The surface this binder covers lies near the C-terminus of a zeta toxin domain-containing protein from Pseudomonadota, and takes in an exposed β-strand, the loop after it and the helix that ends the chain. The binder is a 79-residue miniprotein. Every structure here is computed, and every outcome is inferred from those structures rather than measured.

Target: MSSKPAGSKTAAKPPAKPAPAAQPRLRVLAGPNGSGKSTIQSELKPQWIGVFINADEIERALKDTGGELSLAKLGITARPEAVLRRLEQHIQNSKFAEKLGMHALLGQMTISKSLTLKVPSPFNSYLASVLADAIRRELLEEGKTFTFETVMSSRDKVDFMREARNRGYRVYLYFVATDDPEINLDRVRRRVMQGGHPVPADKVRKRYGESIGLMTEASEVAHRAYIFDNSGSRHKLLAEVQEQAGEVSLTLHTSRINTWFVNTALWRSFS

Starting binder: MIHRIVRDLPPGKRFDGTFRAGDLSLTIRPRPDSPADNPDYDVTLRDGDLEVPIRVRPGIRLEAVRDGDSVSLTLSDLR

A model of the two together, with the target as the first chain:
Amino acid sequence: MSSKPAGSKTAAKPPAKPAPAAQPRLRVLAGPNGSGKSTIQSELKPQWIGVFINADEIERALKDTGGELSLAKLGITARPEAVLRRLEQHIQNSKFAEKLGMHALLGQMTISKSLTLKVPSPFNSYLASVLADAIRRELLEEGKTFTFETVMSSRDKVDFMREARNRGYRVYLYFVATDDPEINLDRVRRRVMQGGHPVPADKVRKRYGESIGLMTEASEVAHRAYIFDNSGSRHKLLAEVQEQAGEVSLTLHTSRINTWFVNTALWRSFS
Amino acid sequence: MIHRIVRDLPPGKRFDGTFRAGDLSLTIRPRPDSPADNPDYDVTLRDGDLEVPIRVRPGIRLEAVRDGDSVSLTLSDLR
């Protein structure tokens, strides 16, 4: 059991002068499709999460309202005209948006004084993903604490983490994987049968390798990473990575070191 | 109640032994398939019935900690 003595710092004494604004936190929930990122999310304290950016929730909000999204509810507080300008700049400069054909959004969005964004139809997963990316970049610009979920199958998410760190964020990674991409595929299929978003089997398998392949770099960019295995019926904390003053350390929390993990560059750097 | 074992495995040296703190033990054995004067190691962390066997390269610091019911093994570069 590793814990600090409970309550030692919470005695009821007057607070000192207000500290400078707290360092913003970025928390990234990452791992292949079907690894169980939502299970790991449930273990985070709500106050740690801050705003949670989820493309599926954005898509649902747009569909439910006929194209409206409250940016205020997503933690954005800058002036509406500056927010819209920056969102359009982020979309314009995004290779992700270009790849998806979403530069078509430029000039087609409006924003209200209450930070309600209006966007054109159709309201699909591509639009939601591009908006999620632009909103994350706006939150980063505003210095807000937030959390997002990603498969992390492309380098742009590692680059985003690095940018957050360069802007003074404290960055946390929560990475989850399984021993076998067929486990992931089975779980994705069940989720689709229950109304979840479909993912082609070949993409699930491809992203499994790509996501795990980026874990090492993401862990080294983060100030702290928590690495989980979810091969069985319960997830388990496998390892913890800390970066401090350029030094990386790896702490193992389990007697069983999964095959997927020992095949990573992270493990090999110490073996 | 914290039990801690810290062992450095610098390059160019050879270690072979078991180190204990309470029920926690760390066994370090040079691997025969590695250079005798700069070996890789088989490292086994034991806490009662729990065993964590791993291979490590030279240049690593090992820190085994038992804090209550929690057991961990930390690996870091000696630099």
């Amino acid at each position: 059991m590793s814990s600090k003595p409970a309550g030692s710092k919470t005695a009821a004494k007057p607070p000192a002068k207000p500290a400078p604004a707290a360092q913003p936190r970025l928390r990234v929930l990452a791992g292949p499709n079907g690894s169980g990122k939502s299970t790991i999310q449930s273990e985070l304290k709500p106050q740690w999460i801050g705003v949670f950016i989820n493309a599926d929730e954005i898509e649902r909000a747009l569909k439910d309202t006929g194209g409206e999204l409250s940016l205020a509810k997503l933690g954005i507080t800058a002036r509406p005209e500056a927010v819209l300008r920056r969102l359009e700049q982020h979309i314009q400069n995004s290779k992700f948006a270009e790849k998806l054909g979403m530069h078509a959004l430029l000039g087609q969005m409006t924003i209200s004084k209450s930070l309600t964004l209006k966007v054109p139809s159709p309201f699909n997963s591509y639009l939601a993903s591009v908006l999620a990316d632009a909103i994350r970049r706006e939150l980063l610009e505003e210095g807000k604490t937030f959390t997002f979920e990603t498969v992390m199958s492309s380098r742009d998410k590692v680059d985003f983490m690095r940018e957050a760190r360069n802007r003074g964020y404290r960055v946390y990674l929560y990475f989850v994987a399984t021993d076998d991409p067929e486990i992931n595929l089975d779980r994705v299929r069940r989720r689709v049968m229950q109304g979840g978003h479909p993912v082609p089997a070949d993409k699930v398998r491809k992203r499994y390798g790509e996501s795990i392949g980026l874990m090492t770099e993401a862990s080294e960019v983060a100030h702290r990473a928590y690495i989980f295995d979810n091969s069985g019926s319960r997830h388990k904390l496998l390892a913890e990575v800390q970066e401090q003053a350029g030094e990386v350390s790896l702490t193992l929390h389990t007697s069983r070191i999964n095959t997927w993990f020992v095949n990573t560059a992270l493990w090999r750097s110490f073996s | 109640m914290i039990h801690r074992i810290v062992r450095d495995l610098p390059p160019g040296k050879r270690f072979d032994g078991t180190f204990r703190a309470g029920d926690l033990s760390l066994t370090i054995r040079p691997r025969p398939d590695s250079p005798a004067d700069n070996p890789d190691y088989d490292v086994t962390l034991r806490d009662g019935d729990l065993e964590v066997p791993i291979r490590v390269r030279p240049g690593i610091r090992l820190e085994a900690v038992r804090d209550g019911d929690s057991v961990s093994l930390t690996l870091s570069d000696l630099r």

In the starting model, binder Leu73 and Leu75 pair through their backbones with target Leu252 and Leu250. Binder Leu50 and Val52 rest on the target loop at Ser255, while binder Ile54, Arg57 and Ile60 meet the helix at Trp267, Ser269 and Phe270, respectively. Each mutant is made from the best design so far, the template, and compared with it.

Given L50F, predicted binding to the target rises. The leucine in this binder loop touches target Ser255, whereas the phenylalanine reaches Thr254 as well. The broader ring probably covers more of the target loop, whose polar residues still offer carbon and backbone surface to lie against. Phe50 joins the template.

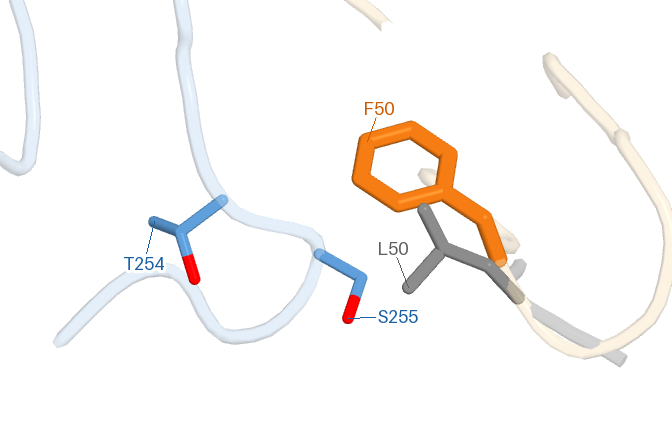
L50F beside target Thr254 and Ser255, with the old side chain gray, the new one orange and target residues blue. Dashes in these pictures mark polar contacts in a single prediction; the discussion ignores those that don't recur across predictions.

Introducing R55F sharply lowers predicted affinity. Arg55, on a binder strand, only grazes target Phe270 and Ser271, yet the mutant cannot be placed reliably on the target. Such light contacts do not explain so large a loss.

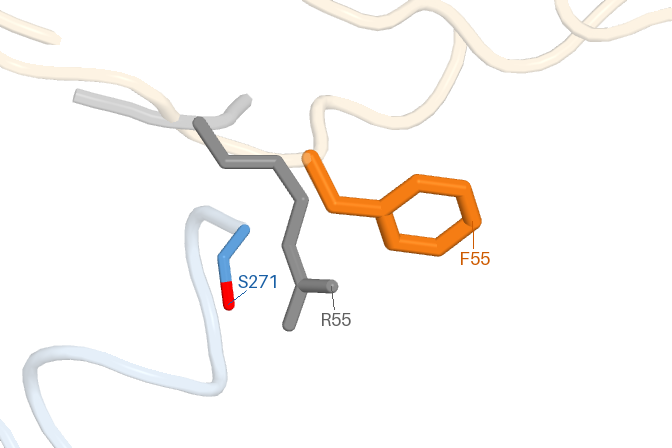
R55F near target Ser271.

R57Q likely disfavors complex formation, and strongly. From a binder loop, Arg57 hydrogen-bonds to the backbone of target Ser269 and makes a main-chain bond with Phe270. With glutamine, no dependable complex emerges. A long, positive side chain should suit the exposed carbonyls at a helix end, and glutamine is shorter and neutral.

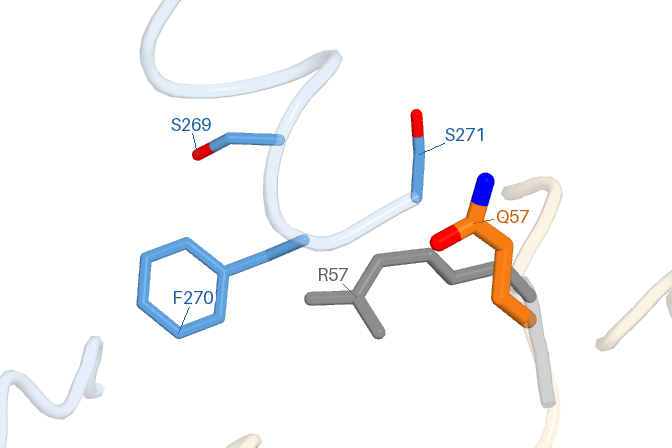
R57Q with target Ser269, Phe270 and Ser271.

For L73N, the affinity prediction is steeply down. Binder Leu73 pairs with target Leu252 through the backbone, and the mutant's position is uncertain. Asparagine could in principle make the same bond, so I suspect the leucine side chain helps hold the binder strand in shape.

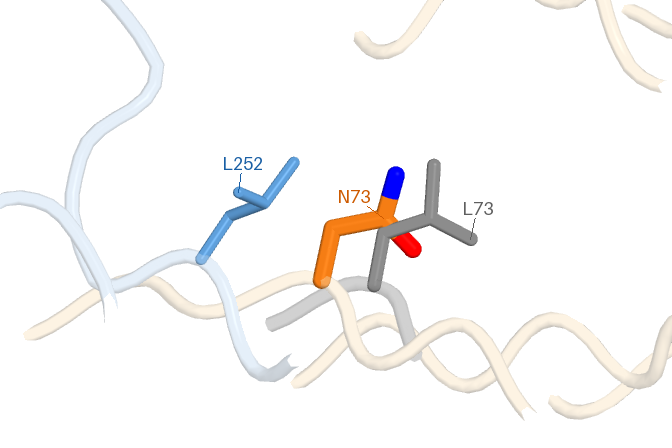
L73N opposite target Leu252.

With L75N, modelled binding drops a long way. Leu75, on the same binder strand, pairs with target Leu250 and lies against Phe270, while the mutant has no convincing binding mode. A polar amide is presumably a poor partner for that aromatic ring.

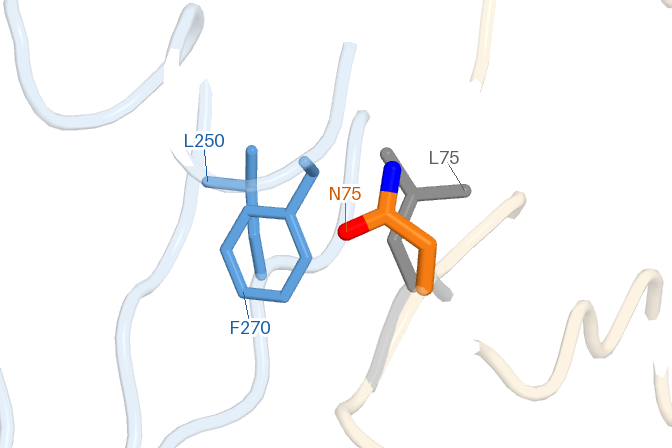
L75N overlaid on the template's pose, with target Leu250 and Phe270.

Putting I60M into the binder greatly lowers its expected affinity. Ile60 meets target Phe270 from another binder strand, and with methionine the docking becomes unreliable. Both residues are hydrophobic, so the stiffer, branched shape of isoleucine may be what matters.

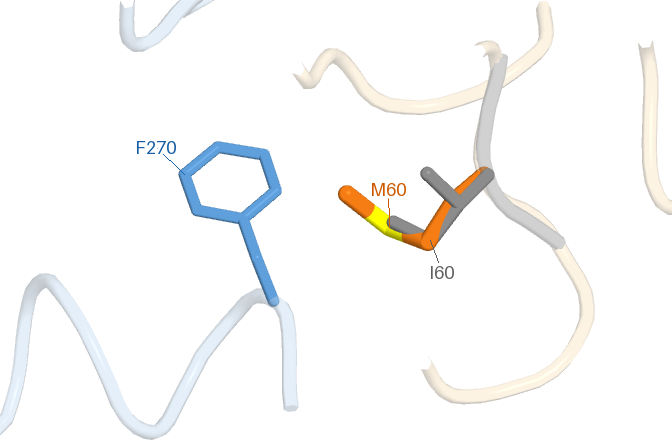
I60M overlaid on the template's pose, next to target Phe270.

Together, T74A and R79G are predicted to weigh heavily against complex formation. In the template, Thr74 on the pairing strand hydrogen-bonds to target Thr251, and Arg79 at the binder's tail forms a salt bridge with target Glu247. Neither new side chain can do those jobs, and no clear complex results. The loss could come from either change or both.

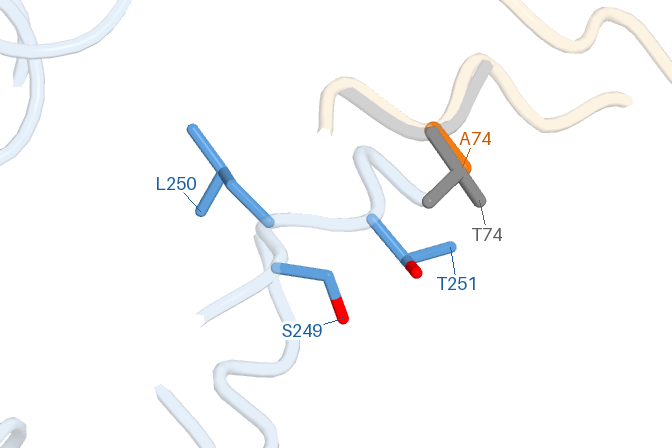
T74A across from target Ser249, Leu250 and Thr251.

The computed affinity for R57M comes out far lower. Methionine keeps much of arginine's length but cannot donate a side-chain hydrogen bond to target Ser269, and the model settles on no trustworthy arrangement. Length alone seems insufficient.

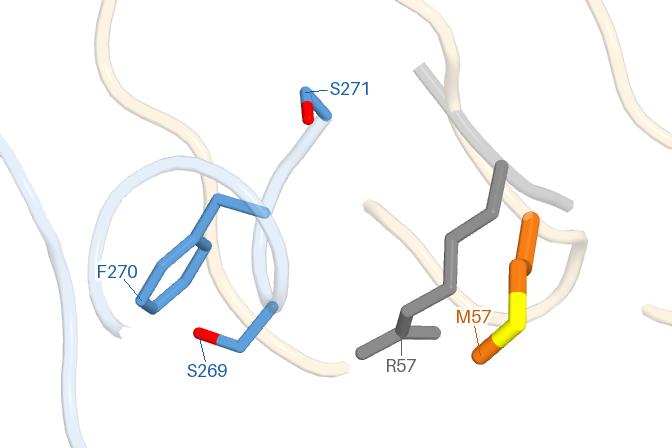
R57M alongside target Ser269, Phe270 and Ser271.

Given R57K, predicted binding drops sharply. Lysine preserves the charge, yet there is no reliable complex in which to trace the bonds to target Ser269 and Phe270. Taken with glutamine and methionine, this points to the reach and hydrogen-bonding geometry of arginine's guanidinium group.

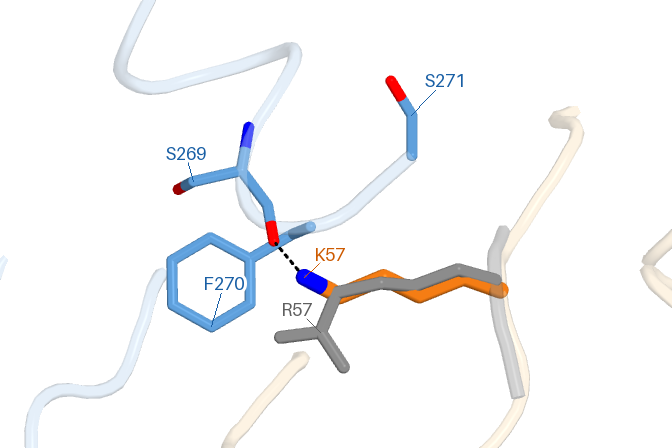
R57K facing target Ser269, Phe270 and Ser271.

Introducing V56S lowers modelled affinity by a wide margin. Binder Val56 only brushes target Phe270 and Ser271, so its contacts hardly account for the mutant's uncertain placement. Valine favors β-structure and may steady the strand leading into binder Arg57.

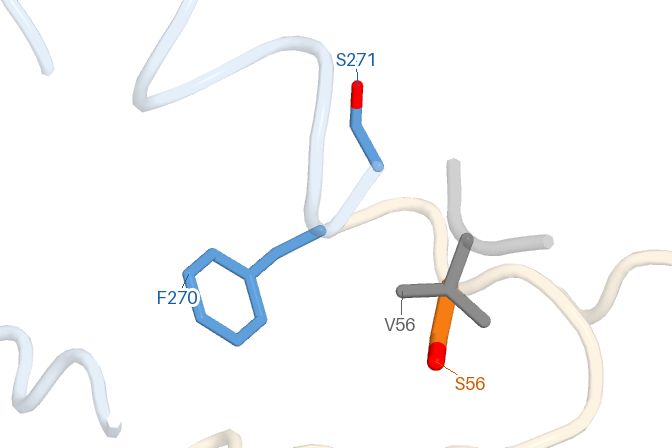
V56S near target Phe270 and Ser271.

R57G with L73V likely makes complex formation much less favorable. The template's bonds to target Ser269, Phe270 and Leu252 cannot be followed in this poorly defined complex. Losing arginine could be enough, judging from the other changes at that position, so the effect of valine on the pairing strand remains open.

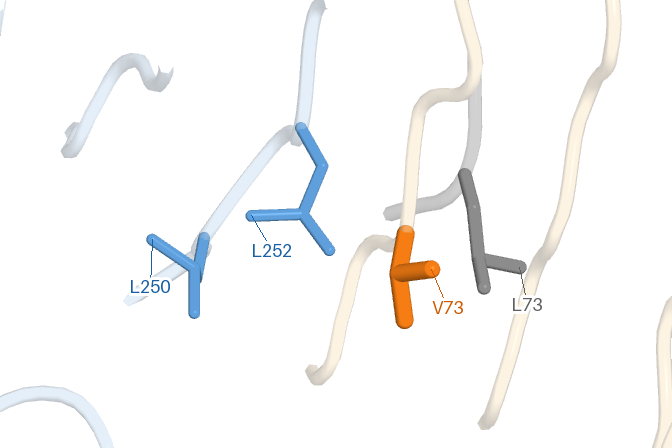
L73V with target Leu250 and Leu252.

For R55T with L75A, predicted affinity is far down, and the binder finds no definite seat. Arg55 has only glancing contacts to lose, whereas alanine is probably too short to replace Leu75 against target Phe270. Both positions are sensitive when changed singly, so neither can take the blame alone.

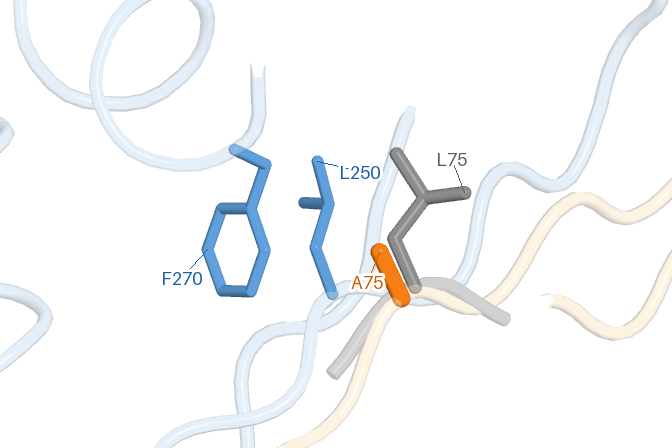
L75A beside target Leu250 and Phe270.

With I54F and L75F, expected binding falls steeply. In the template these binder strand residues sit against target Trp267 and Phe270, respectively, and the mutant gives no credible docking. Two larger rings may crowd the space beside the helix, though their effects cannot be separated.

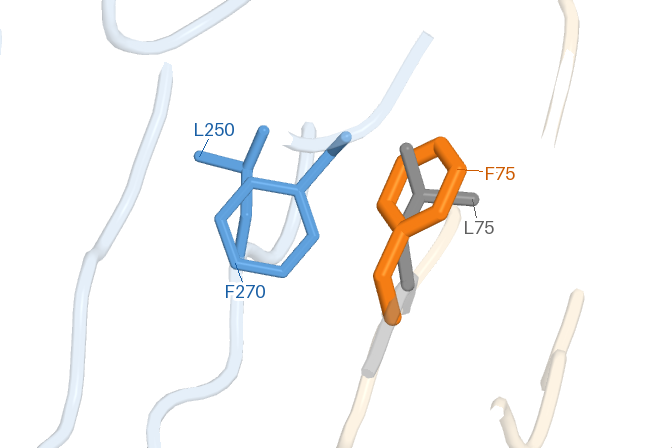
L75F next to target Leu250 and Phe270.

Introducing V52L greatly raises predicted affinity. Valine in this binder loop touches only target Ser255, while leucine also reaches Leu252 and Ile257. The extra carbon plausibly brings it within range of those hydrophobic side chains. Elsewhere, binder Arg57 now leans on target Phe270. Leu52 joins Phe50 in the template.

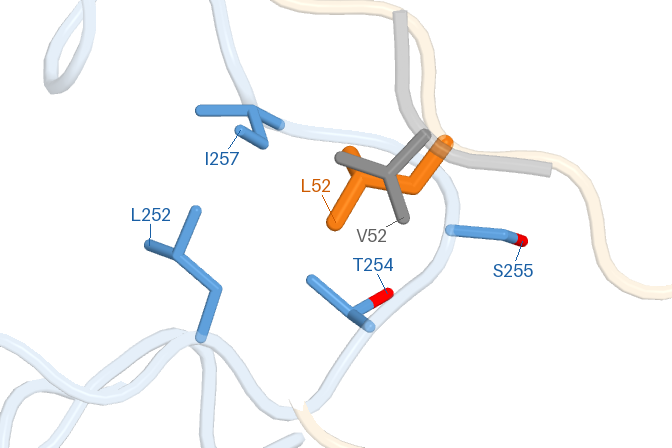
V52L among target Leu252, Thr254, Ser255 and Ile257.

L52Q with D77R likely favors complex formation. Gln52 gives up the leucine's packing and hydrogen-bonds through its backbone to target Ser255. On the pairing strand, Asp77 scarcely reaches target Glu247, Val248 and Phe270, but Arg77 forms a salt bridge with Glu220, pairs with the Val248 backbone, hydrogen-bonds to Ser269 and lies against Phe270. Binder Asp49 gains backbone hydrogen bonds to target Thr254 and Ser255, and binder Phe50 reaches Leu252, while binder Arg57 loses its bond to Ser269. Swapping a negative charge for a positive one near the target's glutamates is an attractive explanation, but neither change is tested alone. Both are kept.

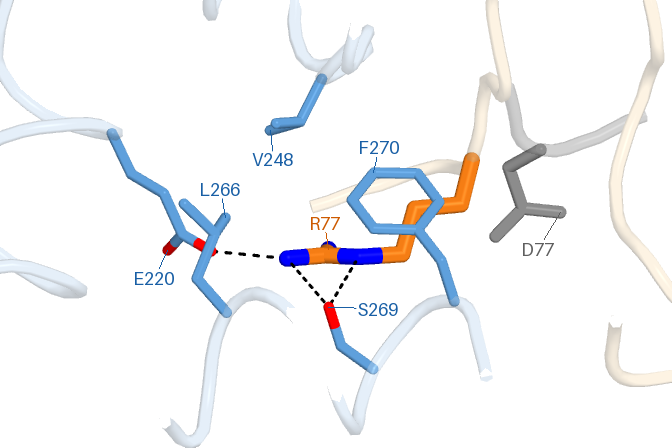
D77R with target Glu220, Val248, Leu266, Ser269 and Phe270.

The best design overall carries L50F, V52Q and D77R relative to the start. It is predicted to bind far better, and its interface is modelled with confidence.

Final binder: MIHRIVRDLPPGKRFDGTFRAGDLSLTIRPRPDSPADNPDYDVTLRDGDFEQPIRVRPGIRLEAVRDGDSVSLTLSRLR

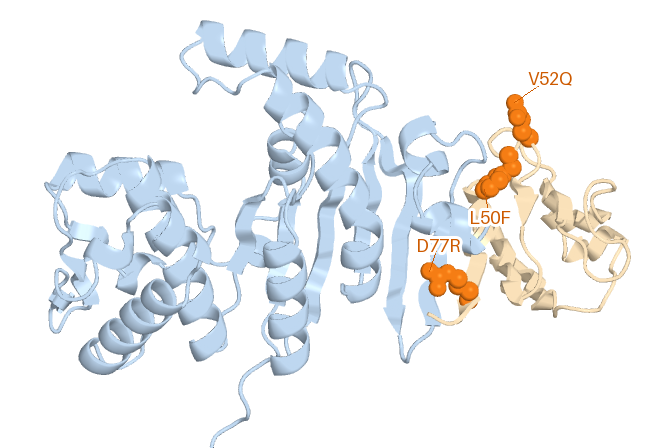
The whole final complex, with the target pale blue, the binder pale orange and the side chains that differ from the start as orange spheres.

The predictions favor a binder that lays a strand along target Val248, Leu250 and Leu252, with leucines at binder positions 73 and 75 and Thr74 bonding to target Thr251. Against the helix they favor medium-sized aliphatic side chains: binder Ile60 and Leu75 on target Phe270, and binder Ile54 on Trp267. At the target loop, phenylalanine is preferred to leucine at binder position 50. At 52, leucine does much better than valine, and glutamine works in the company of Arg77.

Arginines supply much of the rest. In the final model, binder Arg57 bonds to the backbone of target Arg268 and Phe270, while binder Arg61, Arg77 and Arg79 pair with target Glu247, Glu220 and Glu243, respectively. The predictions argue against replacing binder Arg57, even with lysine, and against asparagine at 73 or 75, methionine at 60, phenylalanine at 55 and serine at 56. Shrinking or enlarging Leu75, enlarging Ile54 and trimming Thr74 or Arg79 also look risky, although that evidence comes only from paired changes.